Scientist: The target is the replication protein from Enterobacterales: MASWLDKARDNMLRYSSGQAWPAVMKEWSVTGGFIDSHSINKTCELCDNEGLRYQFQITNVLTHYSLWVGSTCINKFVPVFVGGRELLGEEKEAEVRKIMAAARATSRQERAKSVLAQLKIKAPDRFSDPKWVANLDVGYSASQLKMIAVLCKSHRITFNSGDFKINTRKANVVDQIRLLEPWQYFNMRDAIPKSRHKQFDAWFAAKRTK

The starting minibinder is: DLNSILRYLDNARFLLTNGEVSRSQRIRILRILRAALRQVSASPPSRKTRRIIRLLRQLIRMASRSGARRRRRRR

Predicted structure:
């Protein structure tokens, strides 16, 4: 416990302009930069903690060094200002969660746009319709996401269903999900809101036990 | 992303007001602030862009003052 805190302090000092702890922490800012490795093999560049899937970028305003770090180090060491006031305690932790959620959402949207652009090149008769881009904001039907997945596989386009959203507020979309085969549901599950997972997983667990 | 810019500028304001910023660091910050002001000023007006422009102009004035009196560190 103490050793990871000492490591993070030492690394932060190394890349900071000042020499006084804890004053150097004020030199650092959360940029919104984000990496999802889709594994648990990344390391926090402050504390050297291994096993990260998500890394968030911090930058030093004075030295311009950037580091890729986990949320624990951000909560502990990196100041967050809103309206010129430094946030502390739970207010800071809540704001950090919001910043991270926004960074992850932006990253997903950029990847999804890239997939749609590639599909427009590969299958223009299907993917030139502006609905495909518009549905990034409103969500897709299960049938639409199935088509994206099939054509991405067919054209060897890298596809992660979690980069897309299924609009489960529409009853007809929920009906489409219920009629899926279990393997189809599993392949698009990451596009479905987590709040629905317990309910929908139960539907497909029952189908498999038959 | 305008919220990311605001966070960065709030940190820079804190440092220019309360921190020890060398002359070379101040010059580099000034260049960044002027470039950001040009970009944001070219954007469609909004409540958020107006706030960012105000903060940018304030920080440019702070960073531009040569020989500005150093403030004592406060707790």
């Amino acid at each position: 416990m103490a050793s990871w805190l000492d490591k993070a302090r030492d690394n932060m000092l190394r890349y900071s302009s000042g020499q006084a702890w804890p004053a150097v922490m004020k030199e650092w800012s959360v940029t919104g930069g984000f990496i999802d490795s889709h594994s648990i093999n990344k390391t926090c560049e402050l504390c050297d903690n291994e096993g990260l899937r998500y890394q968030f970028q911090i930058t030093n305003v004075l030295t311009h060094y950037s580091l890729w770090v986990g949320s624990t180090c951000i909560n502990k060491f990196v100041p967050v200002f809103v309206g010129g006031r430094e946030l502390l305690g739970e207010e800071k932790e809540a704001e950090v969660r919001k910043i991270m959620a926004a960074a992850r959402a932006t990253s997903r949207q950029e990847r999804a746009k890239s997939v749609l652009a590639q599909l427009k090149i590969k299958a223009p008769d299907r993917f030139s319709d502006p609905k495909w881009v518009a549905n990034l904001d409103v969500g897709y039907s299960a049938s639409q996401l199935k088509m994206i997945a099939v054509l991405c596989k067919s054209h060897r386009i890298t596809f992660n269903s979690g980069d897309f959203k299924i609009n489960t507020r529409k009853a007809n979309v929920v009906d489409q999900i219920r009629l899926l085969e279990p393997w189809q549901y599993f392949n698009m599950r990451d596009a479905i809101p987590k709040s629905r997972h317990k309910q929908f997983d139960a539907w497909f667990a029952a189908k498999r036990t038959k | 992303d305008l919220n990311s810019i605001l966070r960065y500028l709030d940190n820079a304001r804190f440092l220019l007001t309360n921190g020890e910023v060398s002359r070379s660091q101040r010059i580099r910050i000034l260049r960044i602030l002027r470039a950001a002001l040009r970009q944001v000023s070219a954007s469609p007006p909004s409540r958020k862009t107006r706030r960012i422009i105000r903060l940018l102009r304030q920080l440019i004035r702070m960073a531009s003052r040569s020989g500005a009196r150093r403030r004592r560190r406060r707790r």

Colleague: Every structure and binding effect here is computed rather than measured.

Scientist: What does mutating the binder's Ile32 to Phe, in helix 2, do?

Colleague: The mutant underperforms in silico, so the starting design remains our template. Either side chain only grazes the target's His64. The binder's Tyr8 and Asn11 even gain contacts with target Val61, so the contacts don't explain the drop.

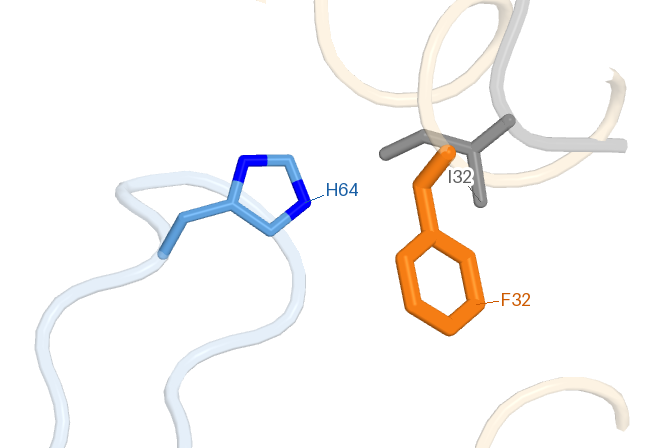
Ile32 to Phe beside target His64, with the old side chain gray, the new one orange and target residues blue. Only one of the repeated predictions is pictured each time, with dashes for its possible hydrogen bonds; the text follows the consensus of the predictions, so the two can differ.

Scientist: And Asn11 to His, in helix 1, together with Ile32 to Phe?

Colleague: That pair underperforms the template by far. Asn11 hydrogen-bonds to the target's Trp28 backbone and rests against its Ser29 and Phe81. Histidine bonds to the target's Lys26 backbone instead and adds packing with its Trp28 and Val61, while Phe32 now leans on target His64. The rigid histidine ring may fit awkwardly, but it isn't tested alone.

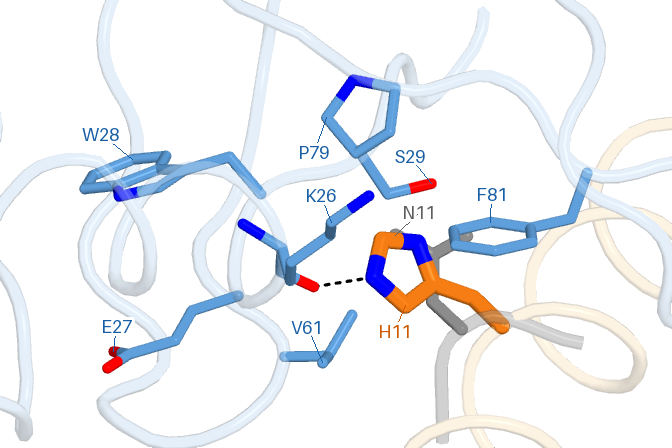
Asn11 to His among target Lys26, Trp28, Ser29, Val61 and Phe81.

Scientist: What about Asn11 to Leu with Phe14 to Tyr, both in helix 1?

Colleague: This mutant outperforms in silico and becomes the template. Leucine gives up the backbone hydrogen bond but nestles against the target's Lys26, Glu27, Trp28, Ser29, Val61 and Phe81. Tyr14 keeps phenylalanine's contacts with target Lys26 and Phe81. A nonpolar side chain plausibly suits the patch by Val61 and Phe81, though neither mutation can take sole credit.

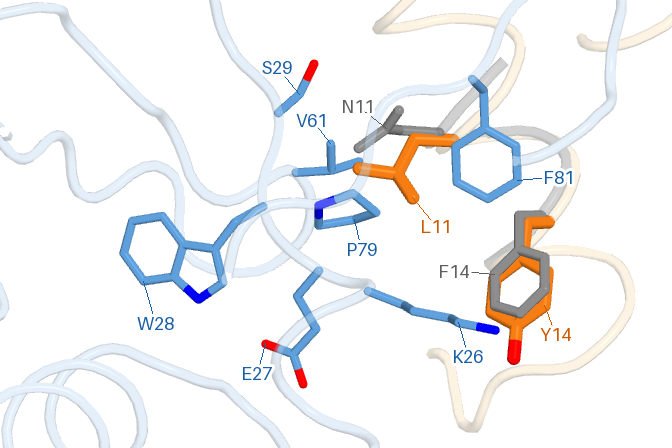
Asn11 to Leu and Phe14 to Tyr near target Lys26, Trp28, Val61 and Phe81.

Scientist: How does Asp10 to Tyr fare, in the same helix?

Colleague: It underperforms heavily. Asp10 lies against the target's Phe81 and hydrogen-bonds to its Gly84 backbone. Tyrosine loses both interactions and rests on target Gly83 and Gly84, which have no side chains and probably offer a ring little in return.

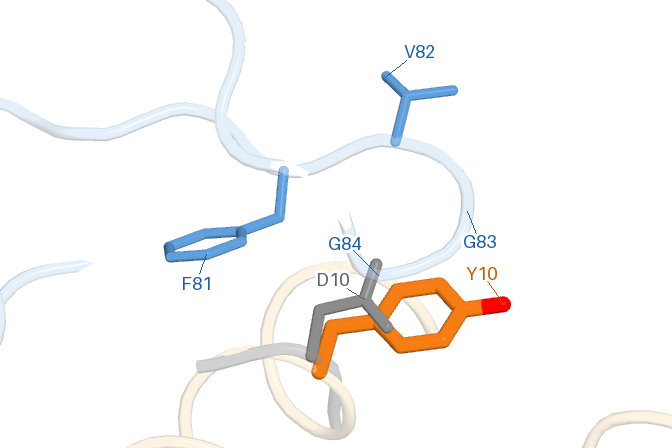
Asp10 to Tyr beside the target loop from Phe81 to Gly84.

Scientist: Suppose Leu15 goes to Tyr in helix 1, and Arg28 to Ile in helix 2?

Colleague: The mutant falls far below the template in silico. Leu15 sits against the target's Glu27, Val61 and Leu62, while Arg28 both touches and hydrogen-bonds to its His64. The mutant can't be placed reliably, so its contacts are unknown. Tyrosine may be too bulky, and isoleucine's side chain cannot hydrogen-bond.

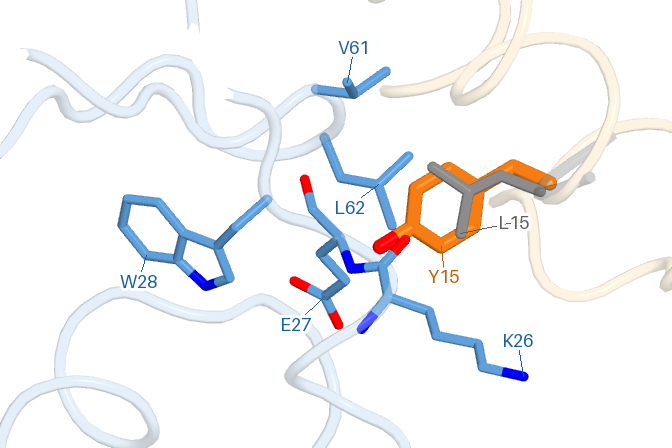
Leu15 to Tyr, overlaid on the template's pose, near target Glu27, Val61 and Leu62.

Scientist: What if Asp10 to Tyr comes with Glu20 to Arg, in the binder's loop?

Colleague: It underperforms by a wide margin, with no dependable binding arrangement predicted. In the template, Glu20 only brushes target Leu62. Asp10 to Tyr already does badly alone here, so the charge reversal needn't be the cause.

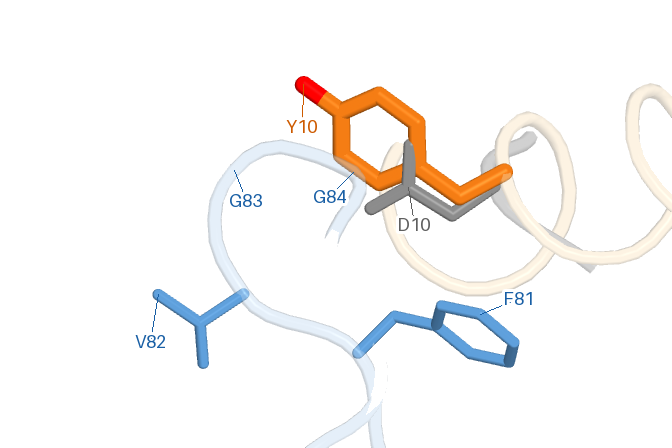
Asp10 to Tyr with target Phe81, Val82, Gly83 and Gly84.

Scientist: And Gln25 to Glu plus Ile29 to Phe, in helix 2?

Colleague: In silico, they underperform severely. Gln25 hydrogen-bonds to the target's Ser17 and lies against its Leu62, while Ile29 skims its Val61 and Leu62. The mutant's placement is uncertain. Swapping a neutral amide for a charge could upset the polar contact, or the larger ring could crowd its neighbors.

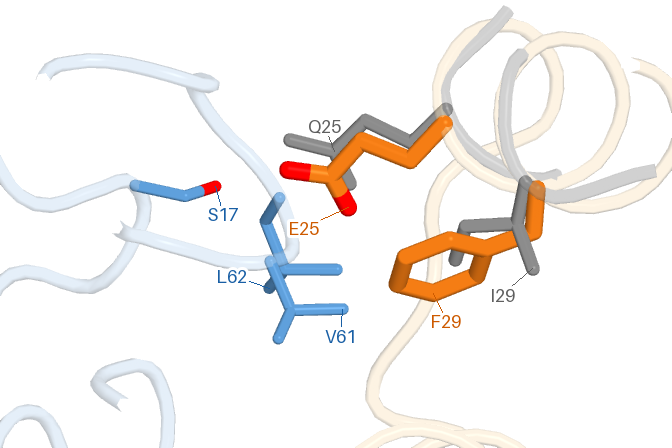
Gln25 to Glu and Ile29 to Phe, overlaid on the template's pose, near target Ser17, Val61 and Leu62.

Scientist: What does Arg28 to Gln do by itself?

Colleague: It greatly underperforms the template, and no trustworthy pose emerges. Glutamine can hydrogen-bond, but it is shorter and uncharged, which suggests that engaging target His64 takes arginine's reach or its flat guanidinium group.

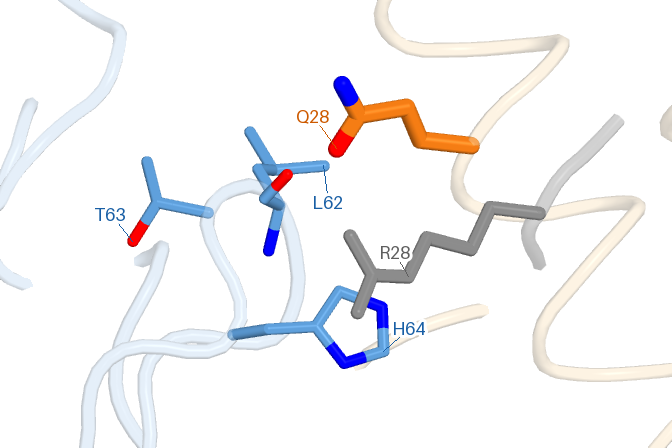
Arg28 to Gln near target Leu62, Thr63 and His64.

Scientist: How about returning Tyr14 to Phe while changing Gln25 to Asn?

Colleague: That mutant underperforms sharply. Phe14 keeps its contact with target Lys26 but not Phe81. Asn25 still touches target Leu62 but loses the hydrogen bond to Ser17, presumably because it is a carbon shorter. Either mutation could contribute.

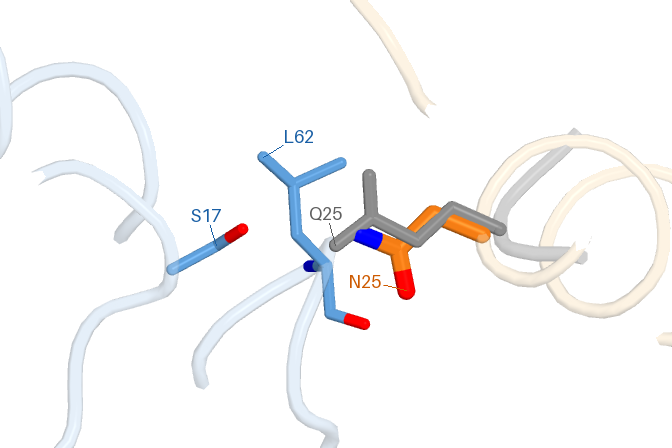
Gln25 to Asn beside target Ser17 and Leu62.

Scientist: And Ser22 to Asn, in the binder's loop?

Colleague: It roughly ties in silico, so the template stays. Neither residue makes lasting contact with the target, which fits a polar swap having little effect.

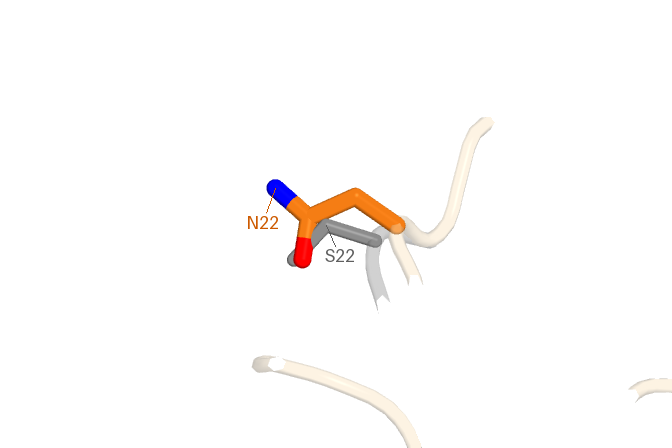
Ser22 to Asn, with no target residue close enough to draw.

Scientist: What happens with Arg51 to Glu, in helix 3?

Colleague: The result is about level, and the mutation isn't kept. Arginine just brushes target Gly83, and glutamate has no stable contact, so the charge here seems to matter little.

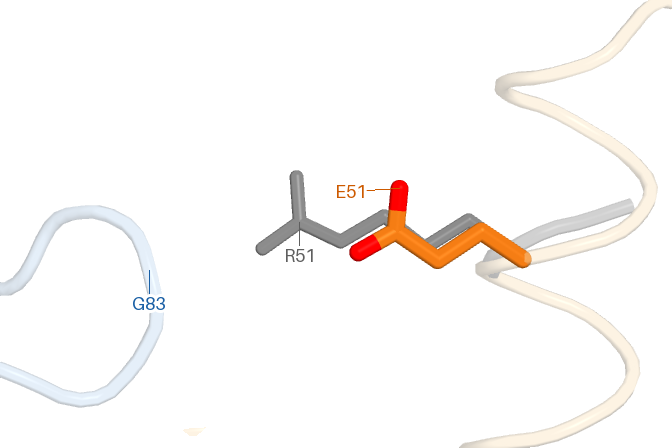
Arg51 to Glu near target Gly83.

Scientist: What about Leu15 to Phe with Gln25 to Met?

Colleague: Together they underperform by far, leaving the binder's position unresolved. A ring may not fit where leucine meets the target's Glu27, Val61 and Leu62, and methionine lacks the amide that bonds to its Ser17. These effects can't be separated.

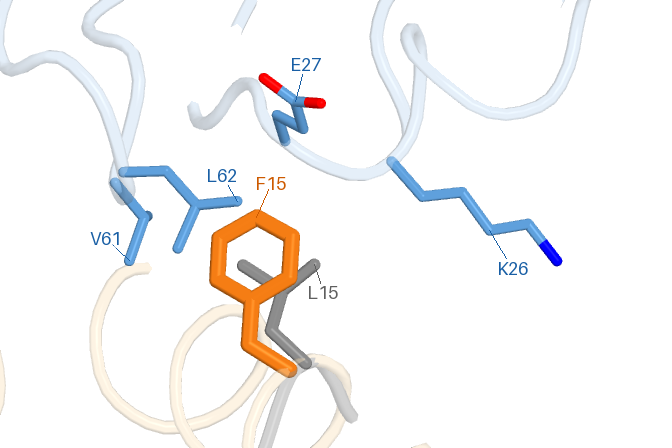
Leu15 to Phe, overlaid on the template's pose, near target Lys26, Glu27, Val61 and Leu62.

Scientist: And Ile29 to Leu, in helix 2?

Colleague: It outperforms the template in silico and is carried forward. Isoleucine lightly touches target Val61 and Leu62, and leucine only grazes Val61, so the contacts don't account for the gain. Leucine generally favors helices more than isoleucine does, which might help.

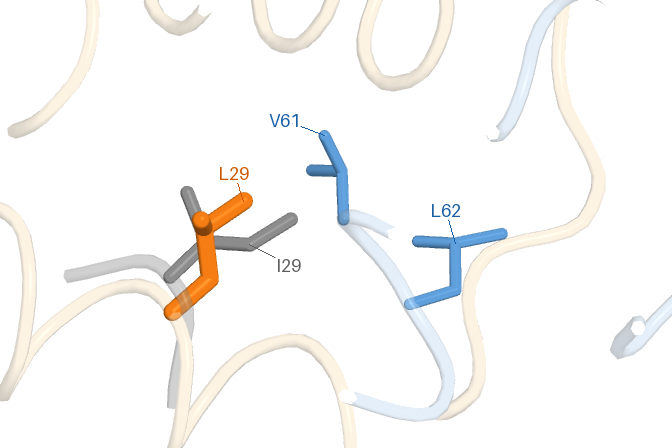
Ile29 to Leu beside target Val61 and Leu62.

Scientist: How does Asp10 to Tyr do on this template?

Colleague: It performs about the same, so Asp10 stays. Tyrosine again loses the hydrogen bond to target Gly84, but now keeps contact with Phe81 while covering Gly83 and Gly84. Losing that Phe81 packing may be what made the earlier single mutant so much worse.

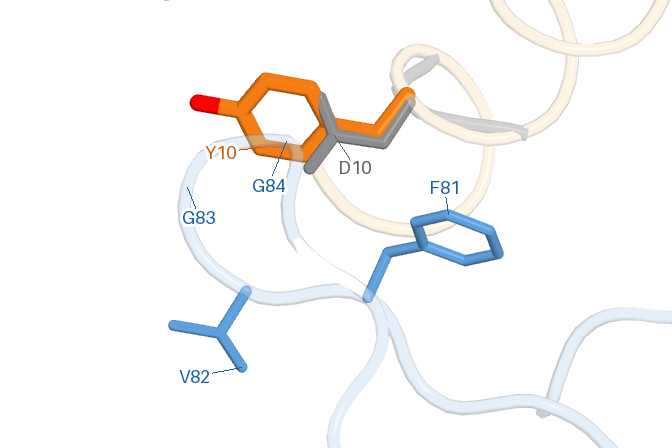
Asp10 to Tyr alongside target Phe81, Gly83 and Gly84.

Scientist: And Arg28 to Gln, with Leu29 in place?

Colleague: Once more it underperforms heavily, without a reliable pose. Arginine's hydrogen bond and packing with target His64 appear important on both templates.

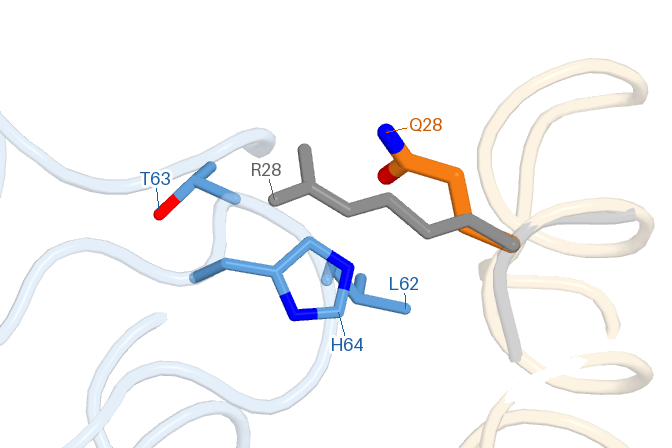
Arg28 to Gln, overlaid on the template's pose, near target Leu62, Thr63 and His64.

Scientist: What about Arg26 to Ala with Ile32 to Val, both in the binder's helix 2?

Colleague: This mutant underperforms markedly, by a large margin in silico, and can't be positioned with confidence. In the template, Arg26 has no persistent target contact and Ile32 hardly reaches target His64, so the contacts leave the loss unexplained.

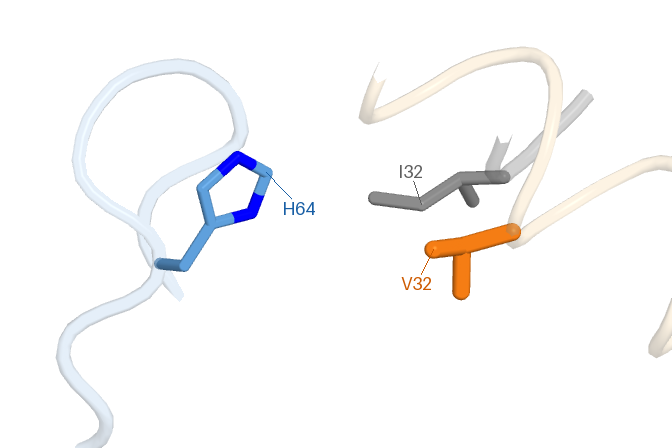
Ile32 to Val, overlaid on the template's pose, beside target His64.

Scientist: Which design comes out best overall?

Colleague: The one carrying Asn11 to Leu, Phe14 to Tyr and Ile29 to Leu. It outperforms the start in silico, with a confidently predicted interface. Its sequence is: DLNSILRYLDLARYLLTNGEVSRSQRIRLLRILRAALRQVSASPPSRKTRRIIRLLRQLIRMASRSGARRRRRRR

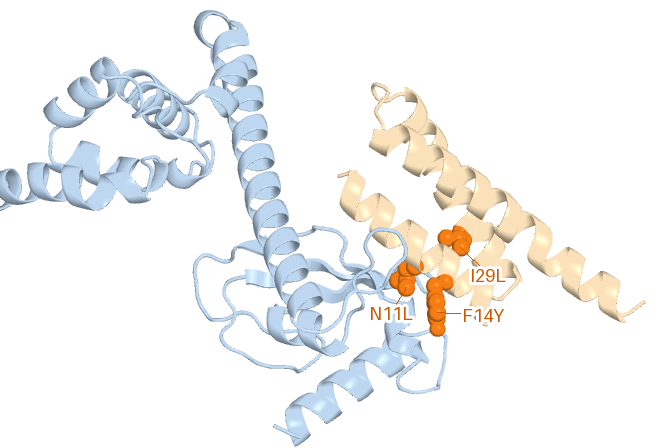
The final complex, with the target pale blue, the binder pale orange and side chains that differ from the start as orange spheres.

Scientist: So what does this target want from a binder?

Colleague: The predictions favor leucines at binder positions 11 and 15, covering the target's Lys26 to Ser29 stretch, Val61, Leu62 and Phe81, with Tyr14 against its Lys26. Position 10 seems to need contact with target Phe81, which aspartate holds more consistently than tyrosine. The binder's Ser4, Arg7, Tyr8 and Val21 also contact the target, but no alternatives are tested.

In helix 2, they favor long polar side chains, Gln25 for target Ser17 and Arg28 for target His64, with Leu29 and Ile32 at the edge. They argue most directly against glutamine at 28 and phenylalanine at 32. Aromatic rings at 15, histidine at 11 and replacements for Gln25 also look unfavorable, though that evidence comes only from paired mutations.